Mutating a nanobody against protein archease

An arginine projects from a strand of the target, protein archease, with acidic and hydrophobic side chains sharing the surface around it. A nanobody is modelled against this site. All structures and verdicts here come from computed predictions of the interface, not from measurement.

Target sequence: MFIGGDTLEEAFEQVAMSMFGYMTEIDKVDILMSQDIEADGHDMLSLLFHFLDEFLYVFSAEPYFIAKKVKILSFDRENFKIKARGYGEIFDLDKHPQGTEVKAITYSNMQVHENEDKCELFVIIDI

Starting nanobody: QVQLVESGGGLVQAGGSLRLSCAASGYRISRYAMGWFRQAPGKEREGVAAMDRFDIDTLYADSVKGRFTISRDKGKNTVYLQMDSLKPEDTATYYCAASLLFTLGLYKPQWGQGTQVTVSS

In silico complex, binder last:
Amino acid sequence: MFIGGDTLEEAFEQVAMSMFGYMTEIDKVDILMSQDIEADGHDMLSLLFHFLDEFLYVFSAEPYFIAKKVKILSFDRENFKIKARGYGEIFDLDKHPQGTEVKAITYSNMQVHENEDKCELFVIIDI
Amino acid sequence: QVQLVESGGGLVQAGGSLRLSCAASGYRISRYAMGWFRQAPGKEREGVAAMDRFDIDTLYADSVKGRFTISRDKGKNTVYLQMDSLKPEDTATYYCAASLLFTLGLYKPQWGQGTQVTVSS
């Protein structure tokens, strides 16, 4: 996945939403509820990894939540901690077509580029 | 063994106040959205109040807005419902609930035992 944003928070939100877009037709997901996650790391790459892995876990374990929208509630850049909220509903095969299975987040060629004008993320997911 | 135990219910005059407590054991409430439900005899259980995992947002049923307040003490692993300006229509069994998902009705919550609130006119 290659994702851009105006800020690092926006880029993280967009890459998480892009991951869910592989799993189903996101237009068929309604925003009925939310689920919160926390992630931490020891640097920006490990923070990005764990952030995506938390949302992957949320989808992969009961009750199988799929997020249409992701909002970062707090982004602690000094301590590499995120609190985030996914907005969506429970994944339901009668409503949501199965997309591509996302098996894992990888560190392979993972990149975070930040400058004044934009932030860019490169993430390889195992499918 | 995961349990939610409500307390603080009782009989109160209309216009009065009660504070319900819900003590959790076997898990950390800081990992969950928490809510309160009520059920009057012959009626369906309804969501009354909910708060998100991080204590940022709360939701209330229209019938209790401005009168009821949900809160929690994560250190005591306890959730509260402050009920003010009570009406006879608030008479019900009140249940504490926990869920990973935040909405007023909480999705497939874990239930407490319930505590009776009776409001006399």

Numbering runs sequentially along each chain and follows no antibody scheme. The nanobody's CDR2 meets that arginine, target R85, and nearby strand residues, while CDR3 lies across target M33, P63, F65 and I90. Each candidate mutates the parent sequence, the best nanobody so far, and replaces it only where stated.

Candidate 1. T103Y and P109A both fall in CDR3, where T103 touches target M33 and P109 has no lasting contact. Relative to the parent sequence, the pair strengthens the predicted association, and both mutations carry forward. Y103 stays against M33 and A109 remains free, while binder K108 gains contact with target E62 and binder R53 loses contact with target D36. A ring may cover the methionine better, but neither mutation is tested alone.

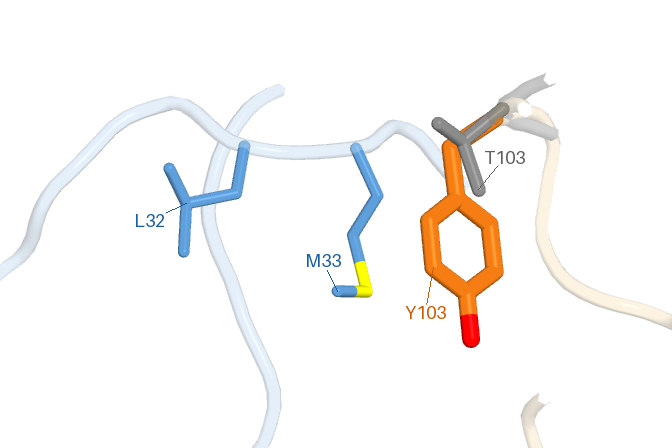
T103Y beside target L32 and M33, with the old side chain gray, the new one orange and target residues blue. The close-ups each come from a single predicted structure, whose polar contacts are dashed; the text counts only contacts that most of the models share.

Candidate 2. K108L replaces a CDR3 lysine that rests against target E62 and forms a salt bridge with it. In silico, this should leave affinity about the same. L108 touches target P63 instead, so a hydrophobic contact may offset the lost charge pair.

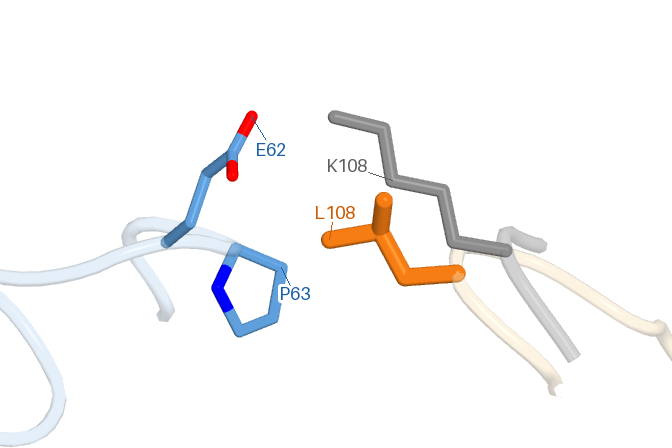
K108L with target E62 and P63.

Candidate 3. F102Y adds a hydroxyl to a CDR3 residue whose backbone hydrogen-bonds to the backbone of target S34. The predicted binding verdict is unfavorable. That bond survives, but binder D57 loses its salt bridge to target R85, perhaps because the hydroxyl disturbs the arginine's surroundings.

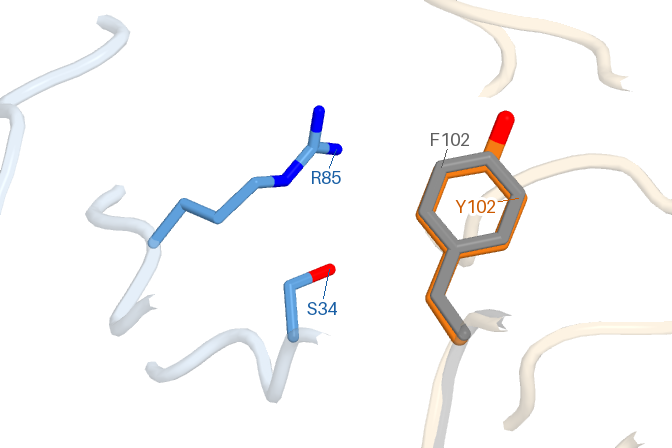
F102Y with target S34 and R85.

Candidate 4. F54T removes a CDR2 ring lying against target D36, E38, L73 and K83. The result is expected to be a much looser binder than the parent sequence. The nanobody can no longer be placed reliably. Threonine is probably too small to span the leucine and the carbon stems of the charged residues.

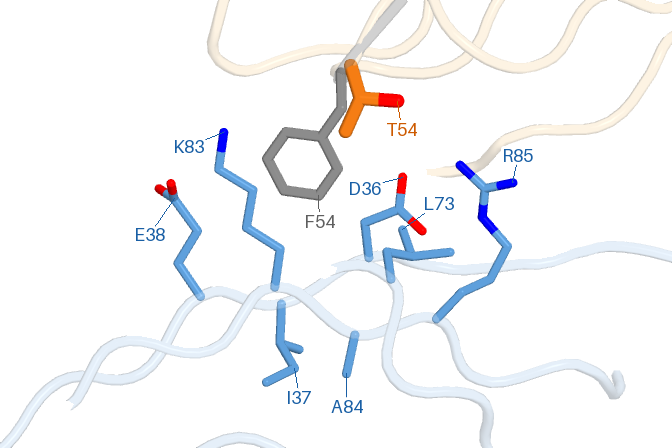
F54T laid onto the earlier design's pose, near target D36, E38, L73 and K83.

Candidate 5. F102V puts valine at the position paired with the backbone of target S34. Compared with the parent sequence, the modelled association is far weaker. No dependable binding geometry emerges. Valine could make the same backbone bond, which suggests that the phenyl ring itself matters, possibly in shaping the loop.

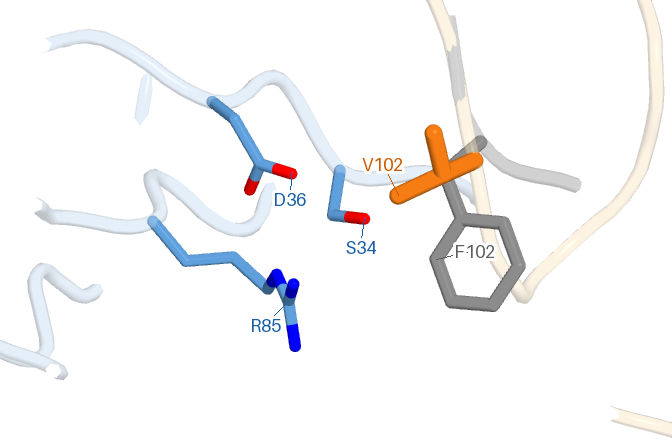
F102V with target S34, D36 and R85.

Candidate 6. L101I shifts the branch point of a CDR3 side chain nestled among target M33, Q35, P63, F65 and I90. By computation, affinity should be essentially unchanged. I101 reaches the same residues, although binder K108 sits less snugly against target E62. This largely hydrophobic patch seems to accept either isomer.

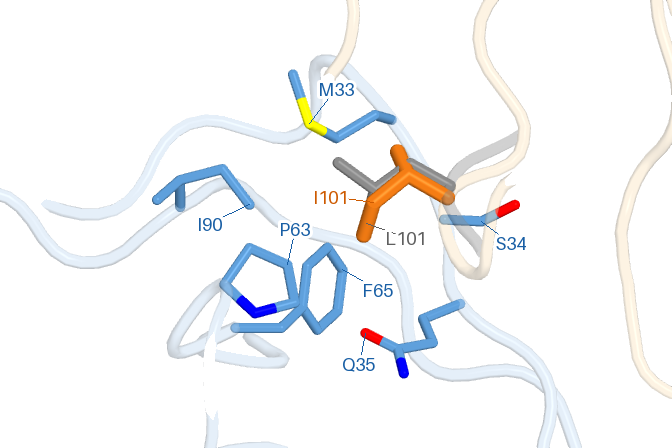
L101I among target M33, Q35, P63, F65 and I90.

Candidate 7. D57Q and Y107R alter the CDR2 aspartate paired with target R85 and the CDR3 tyrosine resting on target P63 and I90. For this pair, the computed binding verdict is strongly unfavorable. The complex becomes too uncertain to read contacts from. Losing a salt bridge, bringing charge to a nonpolar surface, or both could be responsible.

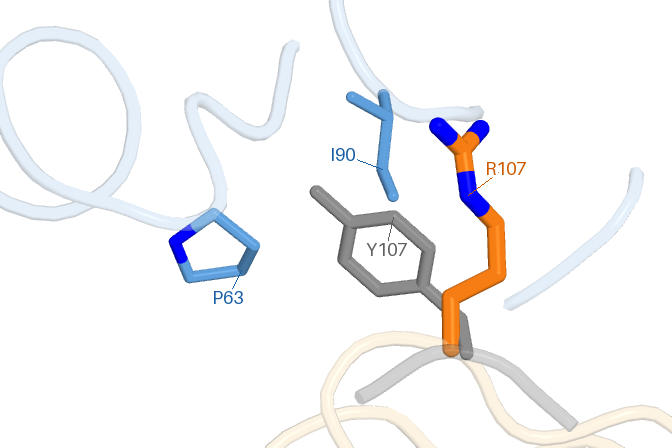
Y107R with target P63 and I90.

Candidate 8. L101F puts a ring in place of the leucine contacting target M33, Q35, P63, F65 and I90. The resulting nanobody is predicted to bind more tightly and becomes the parent sequence. F101 keeps those neighbors, binder F102 gains a further hydrogen bond to target S34, and binder K108 eases away from target E62 while keeping its salt bridge. The larger side chain probably fills the patch better than leucine or isoleucine.

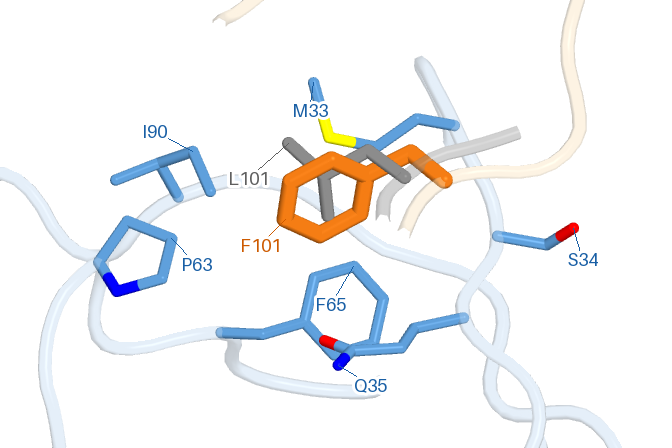
L101F among target M33, Q35, P63, F65 and I90.

Candidate 9. Y103I exchanges the ring on target M33 for a branched aliphatic group. Against the parent sequence, this greatly weakens the predicted association. I103 still touches M33, so the contacts do not explain the drop. One possibility is that methionine sulfur favors an aromatic partner.

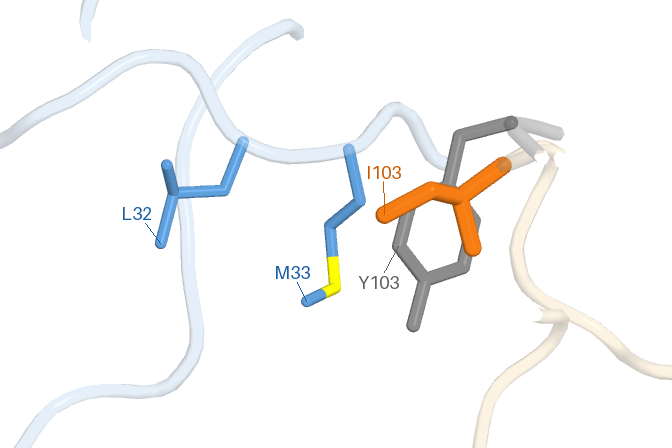
Y103I with target L32 and M33.

Candidate 10. R28G removes a CDR1 side chain that makes no persistent contact with the target. In silico, this should raise affinity, and the mutation joins the parent sequence. G28 makes no contact either, but binder R53 gains a hydrogen bond to the backbone of target D36. The benefit is presumably indirect, perhaps through altered loop flexibility.

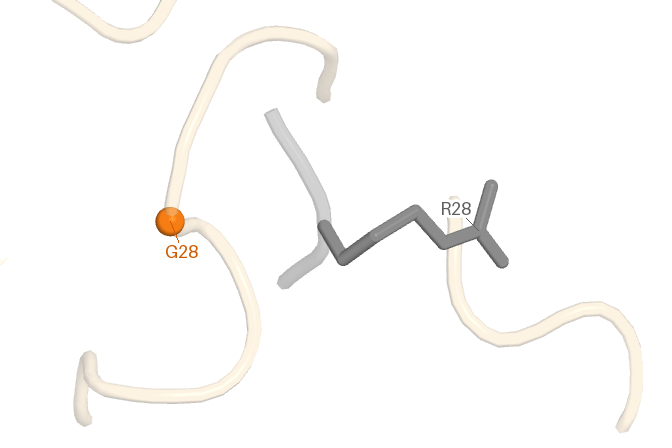
R28G with the old binder laid onto the new pose and no target residue close enough to draw.

Candidate 11. F54H substitutes a smaller, more polar ring for the one covering target D36, E38, L73 and K83. The modelled verdict on binding is sharply unfavorable. As with threonine, the nanobody's placement is uncertain. The position seems to need phenylalanine's size and hydrophobicity, beyond simply a flat ring.

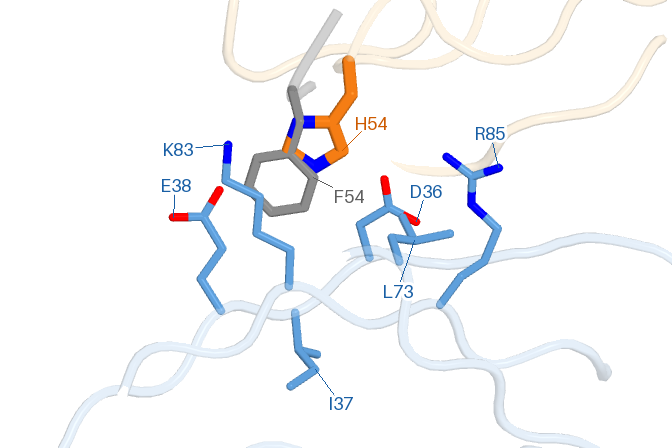
F54H with target D36, E38, L73 and K83.

Candidate 12. F101L and Y103G remove two rings, the first among target M33, Q35, P63, F65 and I90 and the second on M33. This binder is predicted to be far looser than the parent sequence. L101 keeps the same partners, but G103 has none. Binder Y107 moves from target P63 to M33, binder K108 trades its salt bridge with target E62 for contact with I90, and binder F102 loses its extra bond to target S34. CDR3 appears to rearrange, and either mutation could contribute.

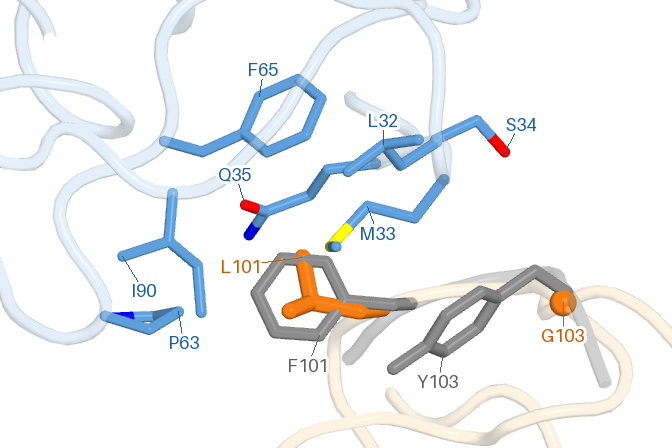
F101L and Y103G with target M33, Q35, P63, F65 and I90.

Candidate 13. D52Q and F54V change CDR2, where D52 pairs with target R85 close to the like-charged target D36, and F54 covers target D36, E38, L73 and K83. Relative to the parent sequence, the computed association weakens greatly. No trustworthy arrangement is found. Ring loss would fit the other mutations at position 54, though the effect of D52Q cannot be separated.

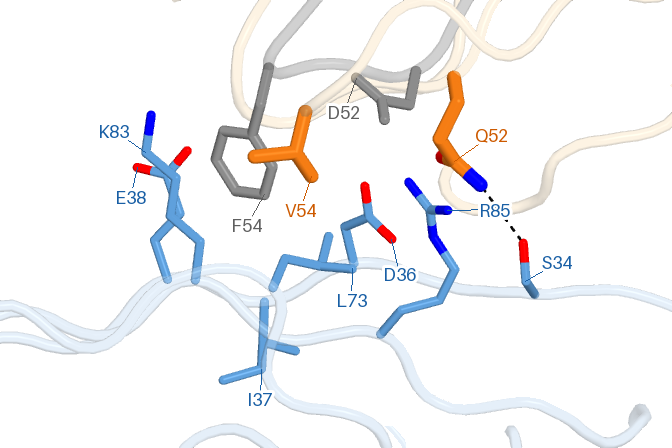
F54V and D52Q with target D36, E38, L73, K83 and R85.

Candidate 14. Y103R replaces the tyrosine against target M33 with a flexible, positive side chain. In the model, this should lower affinity substantially. The bound position is unresolved, and arginine is likely a poor substitute for a ring beside nonpolar methionine.

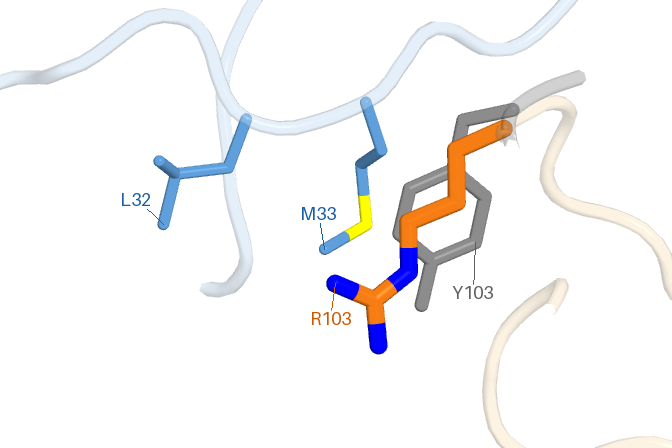
Y103R with target L32 and M33.

Candidate 15. Y107L shortens the side chain that lies on target P63 and I90. Here the predicted binding verdict is unfavorable. L107 holds no stable contact, suggesting that leucine lacks the reach or flat face needed to meet the proline.

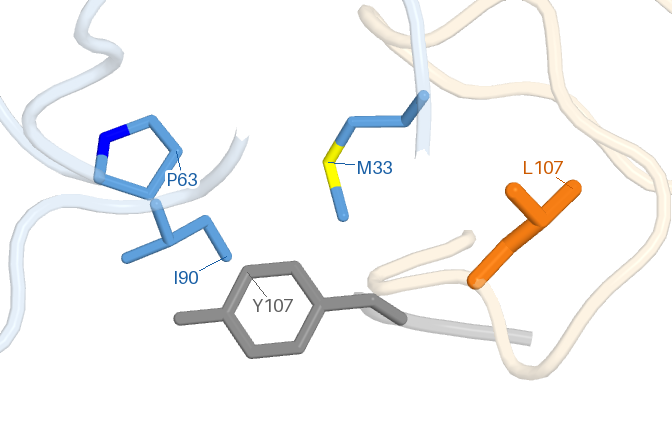
Y107L with target M33, P63 and I90.

Candidate 16. Y103G alone strips away the side chain touching target M33. The expected result is a far looser binder than the parent sequence. G103 loses that contact, and binder Y107 again shifts from target P63 to M33. Binder K108 loses its salt bridge to target E62, and binder R53 its packing against target D36. Removing this ring is enough for a large loss even with F101 present, possibly because it braces CDR3.

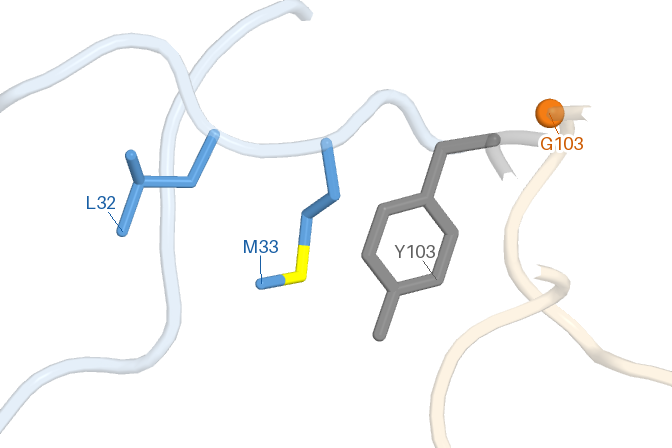
Y103G with target L32 and M33.

Candidate 17. R53Q neutralizes a CDR2 arginine that forms a salt bridge with target E38, leans on target D36 and hydrogen-bonds to its backbone. The predicted association is weaker than that of the parent sequence. Q53 still touches D36 but makes neither polar interaction, so this acidic stretch probably rewards arginine's charge and length.

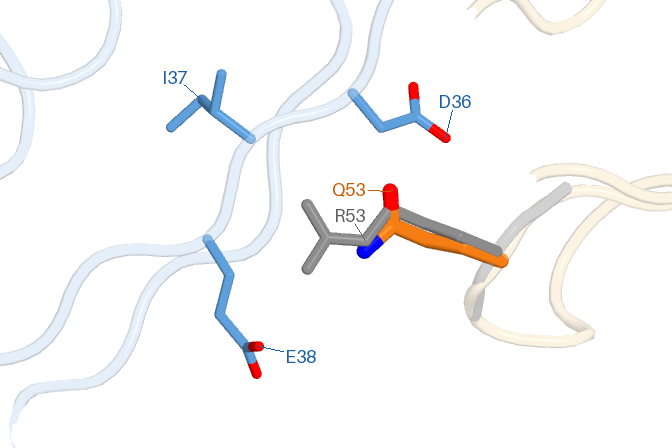
R53Q with target D36, I37 and E38.

Candidate 18. I56F enlarges a CDR2 residue in contact with target L73. In silico, this should make little difference to affinity. F56 reaches target S74 and K83 as well as L73, but binder F54 loses its hold on L73. The gain and loss may cancel.

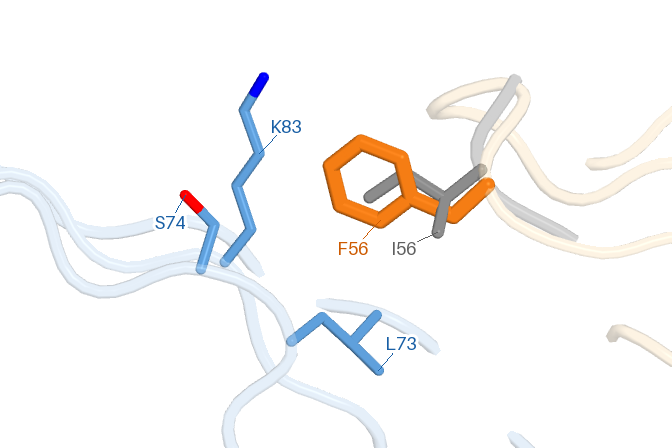
I56F with target L73, S74 and K83.

The best design overall is candidate 10, which carries R28G, L101F, T103Y and P109A. Its interface is modelled with confidence, and its predicted binding is far better than that of the starting nanobody.

Final nanobody: QVQLVESGGGLVQAGGSLRLSCAASGYGISRYAMGWFRQAPGKEREGVAAMDRFDIDTLYADSVKGRFTISRDKGKNTVYLQMDSLKPEDTATYYCAASLFFYLGLYKAQWGQGTQVTVSS

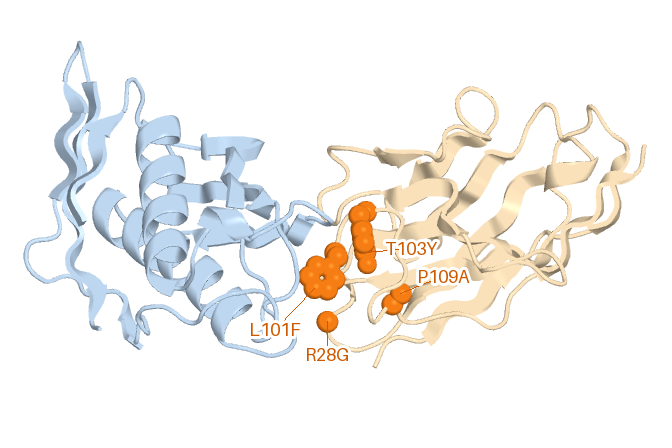
The whole final complex, with the target pale blue, the binder pale orange and side chains that differ from the start as orange spheres.

Against this target, the predictions favor aromatic side chains supported by complementary charges. In CDR3, that means phenylalanine at 101 for the patch around target F65, tyrosine at 103 on target M33, and tyrosine at 107 over target P63 and I90. Position 102 pairs with the backbone of target S34 and does better as phenylalanine than as tyrosine or valine. In CDR2, they favor F54 across the target's strands and R53 toward target D36 and E38. Binder D52 and D57 pair with target R85, although neither is tested alone.

Binder positions 56 and 108 tolerate the hydrophobic mutations tried, and glycine at 28 helps without touching the target. The changes to avoid, on these predictions, are shrinking the rings at 54, 102, 103 or 107, putting arginine at 103, and neutralizing R53.